# Designing a small binder for ribosomal protein uL22

We begin with a leucine. It sits on a helix of our target, a greasy side chain in a neighbourhood crowded with arginines and lysines. The target is uL22, a protein of the large ribosomal subunit, from the Patescibacteria group. All the structures here are modelled, so every effect on binding is a prediction rather than a measurement.

Here is the target: MSNGAKAILKNYRQSPRKVRLVADAIRGKSVSRAEILLTHMDKLAAKQVKKLLAAAVANAKQGGLEKENLLIKNIAVDKGFVFKKSMPRARGRATPIRKRTSHITLELRSSGSNNEVRSKK

And here is the starting minibinder, 88 residues long: SRFRRIMKLPREAMKRLKKAGVSEEFYDKLSVKIYNKIFDILDEYFDDDDDDDDEDEDEEALAEIEREVLEFIEKLIAIVEKIEKRNQ

The predicted pose of the binder on its target:
Amino acid sequence: MSNGAKAILKNYRQSPRKVRLVADAIRGKSVSRAEILLTHMDKLAAKQVKKLLAAAVANAKQGGLEKENLLIKNIAVDKGFVFKKSMPRARGRATPIRKRTSHITLELRSSGSNNEVRSKK
Amino acid sequence: SRFRRIMKLPREAMKRLKKAGVSEEFYDKLSVKIYNKIFDILDEYFDDDDDDDDEDEDEEALAEIEREVLEFIEKLIAIVEKIEKRNQ
């Protein structure tokens, strides 16, 4: 029986290095705490991860879980597609530029104290 | 890799701050402050379009980033410890 939910975003246009910093900040925290942290991180990657978190919470609610009982089980950041371009250098030569994307997988779990069982009594 | 070490610094800092007795609300504000500073430092050295996360090609930049992060963390912890002593 699944005790959690997942959301995935592929090829988000930010480097994995910077997205991993956001992932590190929230990994293992409660959803409520993660939302506070992400809201106060004034960075585009944090705003996108907050959207992904909201999607994962919505998926968990469809499975009967309560937001207040959710923890971030894992958030994984993988390399996505890489766009290659050339940029002129000051000394007359072109330099390749890599525009990186990230795959973000966010997994939630119940905290193990699921009050649904108790409340049915 | 050195980037992995840099990523561990905020977690280590937050453990020290919790041991110093900060409230949960203050703890969250400190976490935001540390991570935002690391973002700002990274932005000084890397553009989003030029990052290369496969390799430690910019070891000199990463070493300087690590030093700046440590310097910020130590200054912050010193301030917080003074505040917490005053409040006791």

That leucine is the target's Leu21. The binder's second helix covers it with Tyr35, Ile38 and Phe39, its first helix lies alongside, and an aspartate-rich loop reaches toward the target's basic residues. We compare each mutant with the reference, meaning the best design so far.

## N36Q

Against the target, the N36Q mutant is predicted to perform better than the starting design. On the binder's second helix, Asn36 hydrogen-bonds to the backbone of target His40. Glutamine, one carbon longer, bonds to the backbone of target Asp42 instead, and the extra reach may make for a more comfortable fit. This mutant becomes the reference.

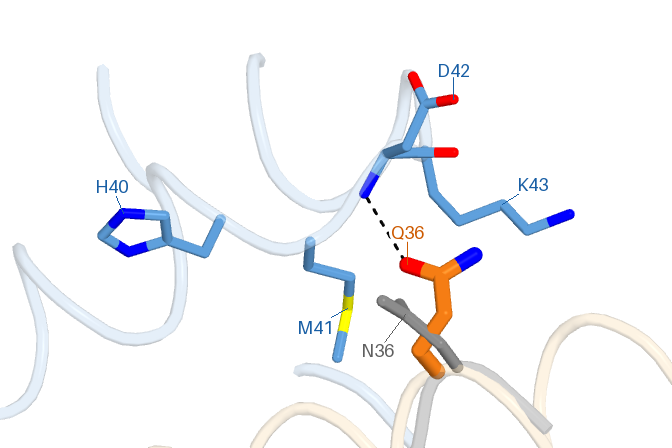
N36Q beside target His40, Met41, Asp42 and Lys43, with the old side chain gray, the new one orange and the target's residues blue. These views use one predicted model apiece and draw its polar contacts as dashes; the description keeps to bonds found in a majority of the models.

## Q36R

If we make Q36R, binding is likely to be comparable. Arginine returns the hydrogen bond to the backbone of target His40 and also leans against Met41. So the bond to Asp42 is not essential, and length may matter more than the exact partner. We keep glutamine.

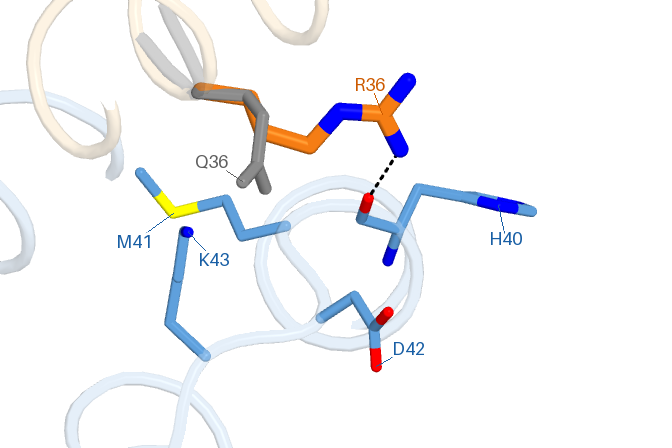
Q36R with target His40, Met41, Asp42 and Lys43.

## I38L

Further along the second helix, I38L is predicted to weaken binding greatly. Ile38 rests on target Leu21, whereas leucine finds no lasting contact, and binder Tyr35 stops packing against target Asp24. The two side chains are isomers, so we suspect shape: isoleucine branches closer to the backbone. Ile38 stays.

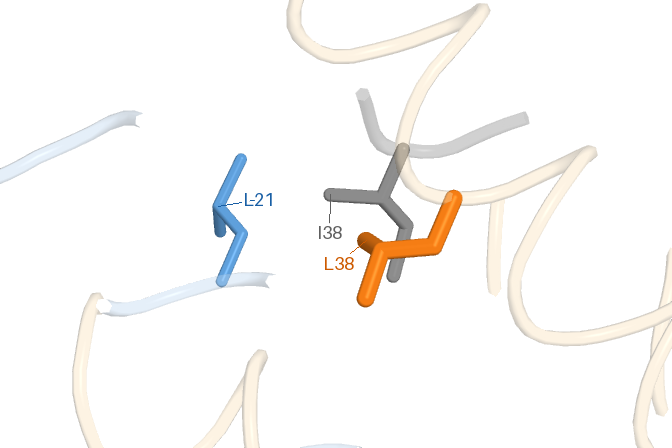
I38L with target Leu21.

## S31L

The S31L mutant is predicted to outperform the reference. Ser31, on the second helix, only grazes target Leu37, while leucine settles against it. Binder Asp28 now meets Leu37 too. Replacing a small polar group with a hydrocarbon plausibly buries more of this greasy surface, and we carry Leu31 forward.

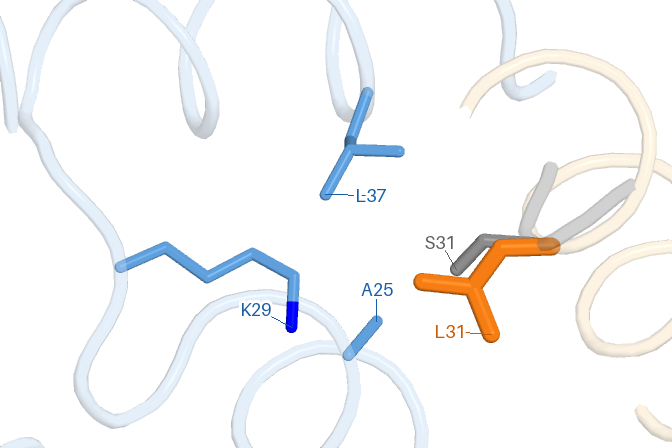
S31L with target Ala25, Lys29 and Leu37.

## F39L+D40N+D43N+D53Q

With F39L+D40N+D43N+D53Q, binding is likely to be about the same. Leu39 keeps target Lys18, Leu21 and Lys43 but gives up Val22 and Ala45. Next to it, Asn40 and Asn43 trade salt bridges for hydrogen bonds, to target Lys43 and Lys18 respectively. In the loop, Gln53 bonds to target Arg17, where the aspartate pairs with Lys79. Neutral amides seem tolerable here, though gains and losses could be cancelling. The reference stands.

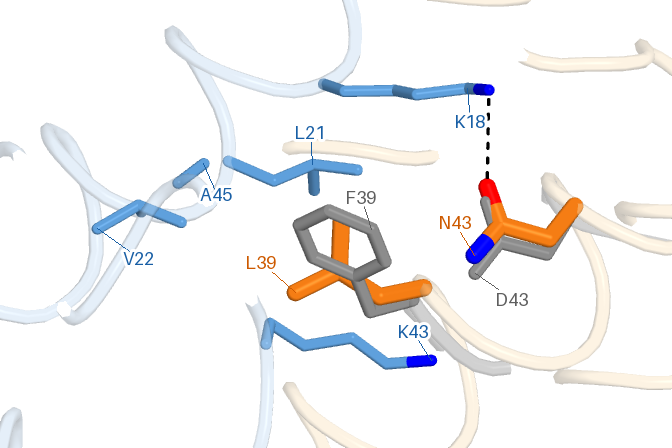
F39L and D43N with target Lys18, Leu21, Val22, Lys43 and Ala45.

## F3M+D43E+D48E+D49E

Spread over two helices and the loop, F3M+D43E+D48E+D49E is predicted to weaken binding greatly. In the reference, binder Phe3 lies against target Arg17, Asp43 pairs with target Lys18 and Lys43, Asp48 with Lys18, and Asp49 with Arg13. The mutant cannot be placed reliably on the target, so we have no new contacts to read and cannot single out a mutation. We set it aside, noting that every charge is conserved.

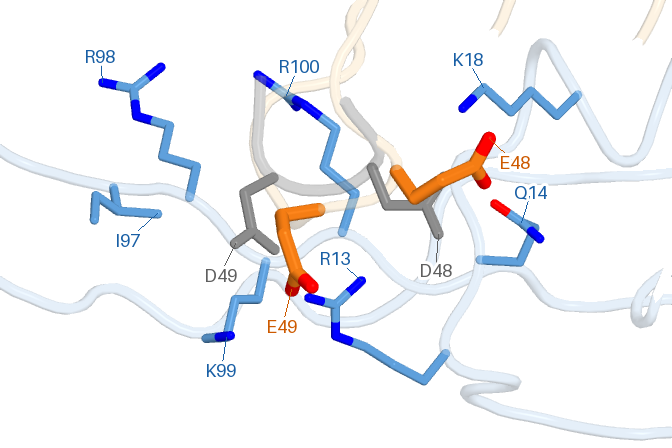
D48E and D49E, with the mutant laid onto the earlier design's pose, near target Arg13, Lys18, Lys99 and Arg100.

## I38L+D49R+D52A+D53P

The I38L+D49R+D52A+D53P mutant is predicted to perform far worse than the reference. This time Leu38 does touch target Leu21. But the mutated loop positions lose their salt bridges to target Arg13, Arg100 and Lys79, and binder Asp58 lets go of Arg17. Arg49 makes a backbone hydrogen bond to target Lys99, while Ala52 and Pro53 merely brush Arg100. Removing acids beside a basic surface could hurt, but I38L alone already carries a large penalty, so we cannot apportion blame. Nothing is kept.

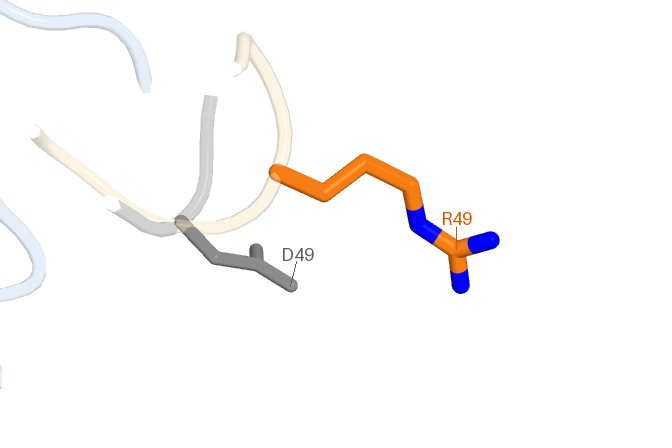
D49R, with the old binder laid onto the new pose and no target residue close enough to be drawn.

## F3W+K18D+F39I+D48E

If we make F3W+K18D+F39I+D48E, binding is likely to be better. On the first helix, Trp3 keeps the contact with target Arg17, and its larger ring also reaches Leu21. Ile39 has a smaller footprint than phenylalanine, holding just target Leu21 and Lys43. Binder position 18 makes no lasting contact either way, and Glu48 loses the salt bridge to target Lys18.

Elsewhere, binder Leu31 gains target Ala25, and binder Asp51 pairs with Arg100. A snugger fit around Leu21 is a reasonable guess, but the mutations arrive together, and all four enter the reference.

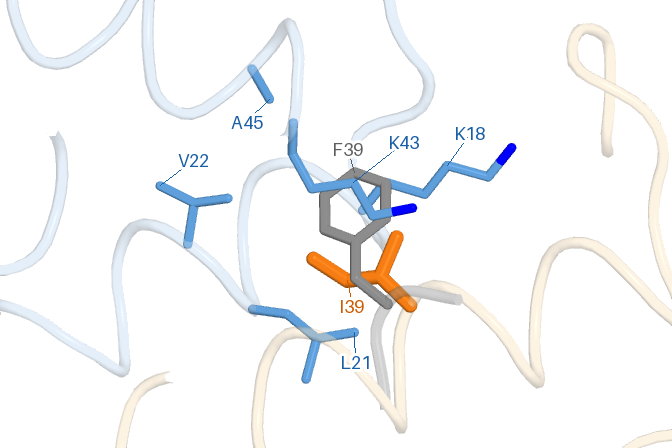
F39I with target Lys18, Leu21, Val22, Lys43 and Ala45.

## I39V

On the second helix, I39V is predicted to weaken binding. Valine still touches target Leu21 and Lys43, but binder Trp3 loses Leu21 and binder Asp51 loses Arg100. One missing methyl group seems enough to loosen the surrounding fit, so we keep isoleucine.

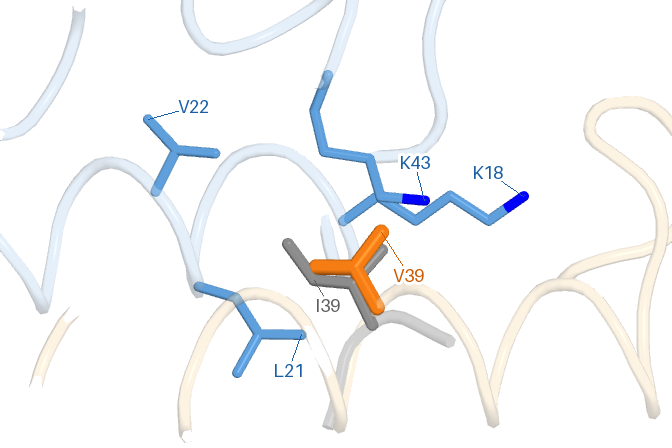
I39V with target Lys18, Leu21, Val22 and Lys43.

## Y27W

The Y27W mutant is predicted to fall short of the reference. Tyr27, on the second helix, only skims target Arg33, and tryptophan holds no stable contact. Look one turn along, though: binder Leu31 comes off target Ala25 and Leu37. Tyrosine may help seat this end of the helix, and it stays.

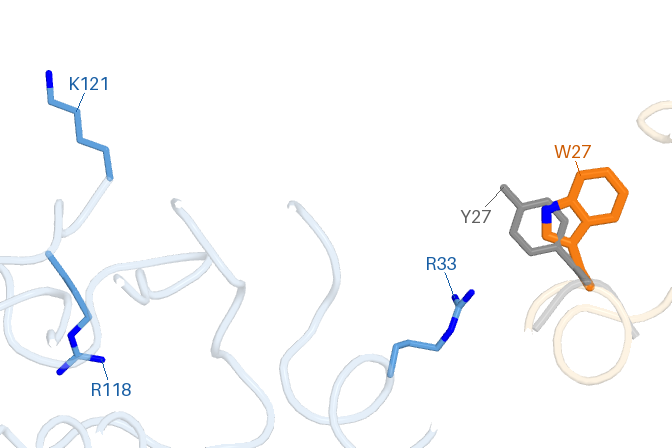
Y27W with target Arg33, Arg118 and Lys121.

## D52I

If we make D52I, binding is likely to be comparable. In the current reference, this loop aspartate lies against target Pro16 and Arg17 and pairs with Arg20. Isoleucine gives all that up and just grazes Arg100, whose salt bridge passes from binder Asp51 to Asp53. The loop probably has enough acids to compensate. The reference is unchanged.

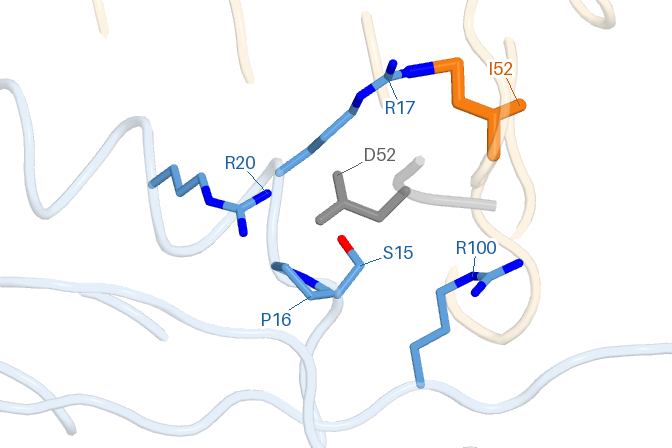
D52I with target Pro16, Arg17, Arg20 and Arg100.

## D58L

Later in the loop, D58L is predicted to weaken binding. Asp58 forms a salt bridge with target Arg17, which leucine hardly reaches, and binder Leu31 also loses target Ala25. This acid seems harder to replace, perhaps because it secures the arginine that binder Trp3 leans on. We keep Asp58.

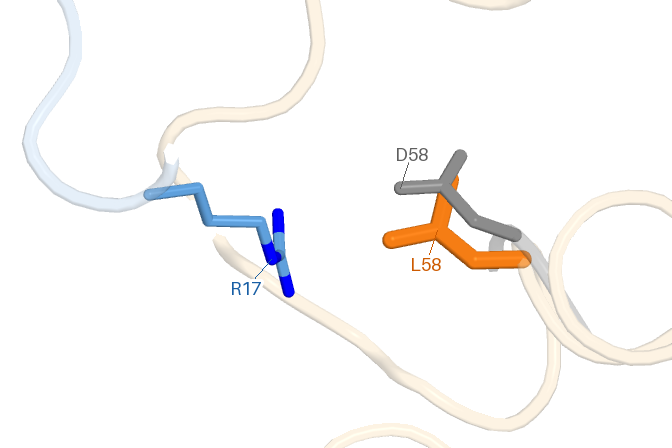
D58L with target Arg17.

## I39S

Against the target, the I39S mutant is predicted to do worse than the reference. Serine keeps target Lys43 but no longer reaches Leu21. As with valine, binder Trp3 loses Leu21 and Asp51 loses Arg100. Both results suggest that position 39 needs enough hydrophobic bulk, so isoleucine remains.

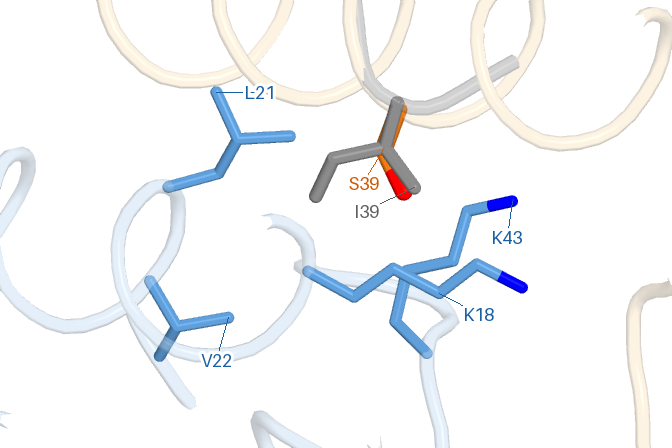
I39S with target Lys18, Leu21, Val22 and Lys43.

## Q36E

With Q36E, we expect comparable binding. Glutamate retains the hydrogen bond to the backbone of target Asp42 and lies against Met41 and Lys43, while binder Asp43 loses its salt bridge to that lysine. Neutral, positive and negative long side chains now fare alike, which points to reach rather than charge. Gln36 stays.

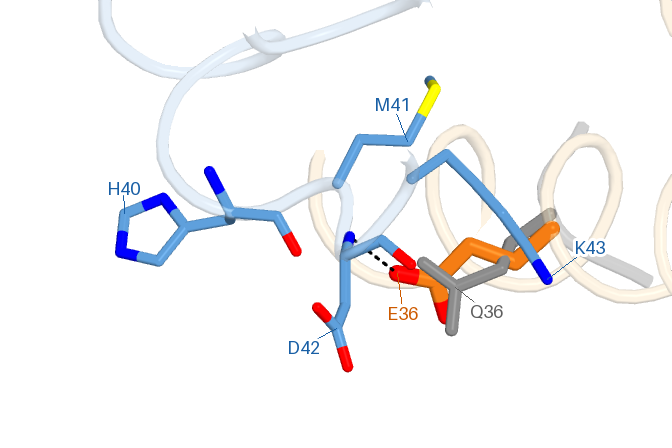
Q36E with target His40, Met41, Asp42 and Lys43.

## Y27N

Back on the second helix, Y27N is predicted to weaken binding. Asparagine loses tyrosine's light touch on target Arg33, which binder Glu24 picks up with a salt bridge. But binder Leu31 again leaves target Ala25 and Leu37, and binder Arg11 loses its pairing with target Asp24. A larger and a smaller replacement thus disturb the same patch, suggesting an indirect, supporting role for Tyr27. We retain it.

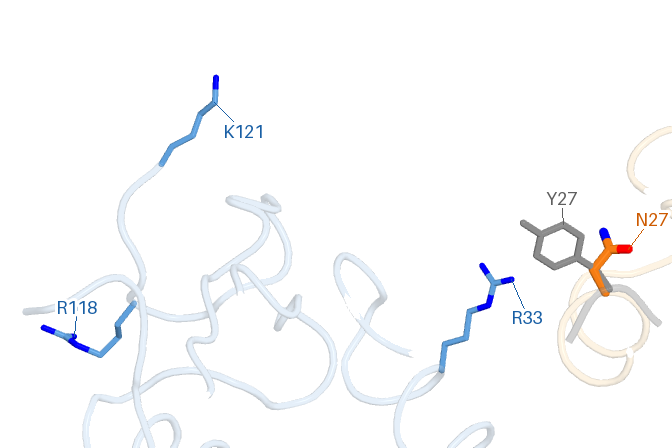
Y27N with target Arg33, Arg118 and Lys121.

## D51Y

The D51Y mutant is predicted to perform on par with the reference. Asp51 lies against target Arg100 and pairs with it, whereas tyrosine only brushes Arg17 and Arg100. Meanwhile, binder Asp49 makes a backbone hydrogen bond to target Arg98, and binder Asp54 pairs with Lys79. Again the loop appears to redistribute its contacts, and we keep the reference.

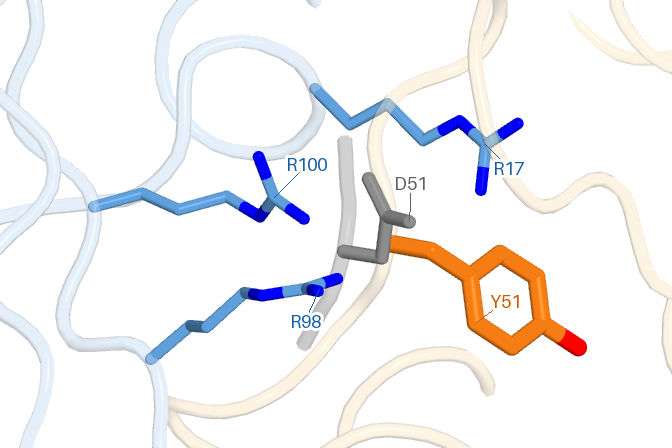
D51Y with target Arg17, Arg98 and Arg100.

## D18N

If we make D18N, binding is likely to be much the same. On the binder's first helix, neither aspartate nor asparagine stays in contact with the target, and only the loop's contacts shift. A negative charge here therefore seems unnecessary, although this does not tell us whether removing the original lysine matters. Asp18 stays.

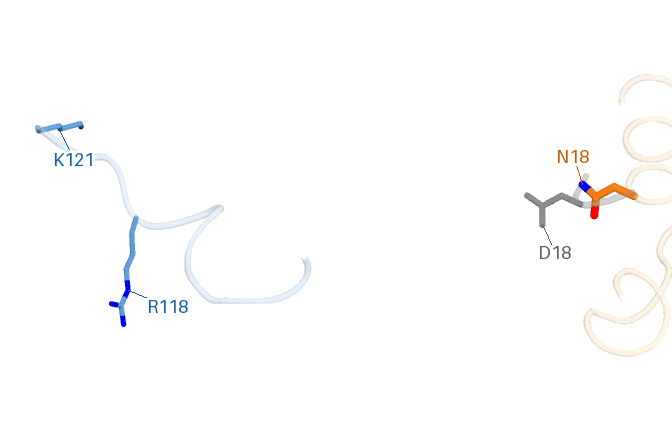
D18N with target Arg118 and Lys121.

## What this target asks of a binder

Our best design is F3W+K18D+S31L+N36Q+F39I+D48E. It is predicted to bind far better than the start, with a confidently modelled interface.

Here is its sequence: SRWRRIMKLPREAMKRLDKAGVSEEFYDKLLVKIYQKIIDILDEYFDEDDDDDDEDEDEEALAEIEREVLEFIEKLIAIVEKIEKRNQ

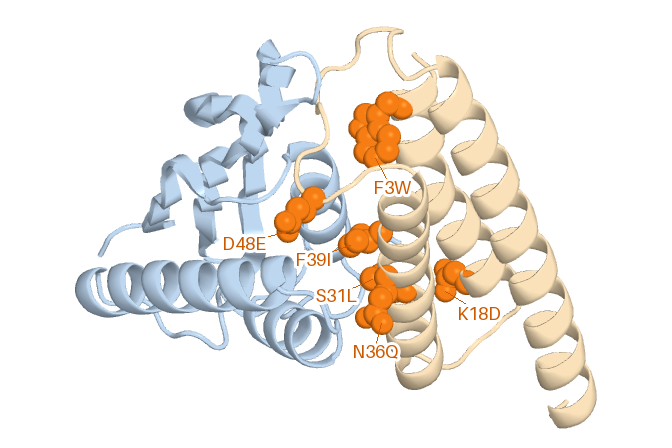
The whole final complex, with the target pale blue, the binder pale orange and the side chains that differ from the start as orange spheres.

So what do the predictions favor? First, a closely fitted hydrophobic cover for target Leu21, built from binder Trp3, Met7, Tyr35, Ile38 and Ile39. They favor isoleucine over leucine at position 38, and disfavor shrinking position 39 to valine or serine.

Second, they favor extending that cover to target Ala25 and Leu37 with leucine at binder position 31, keeping Tyr27 nearby. Position 36 suits a long polar side chain that reaches the target's backbone, apparently whatever its charge.

Third, they favor complementary charges around the edge. Binder Arg11 meets target Asp24, binder Asp28 meets Arg33, and binder Asp40 and Asp43 meet Lys43, although those last two tolerate amides within a combined mutant. In the loop, Asp51 and Asp52 can each be replaced, but the acid at position 58, paired with target Arg17, is worth keeping. Finally, avoid assuming that a conservative swap is safe: some of our largest predicted losses leave every charge in place.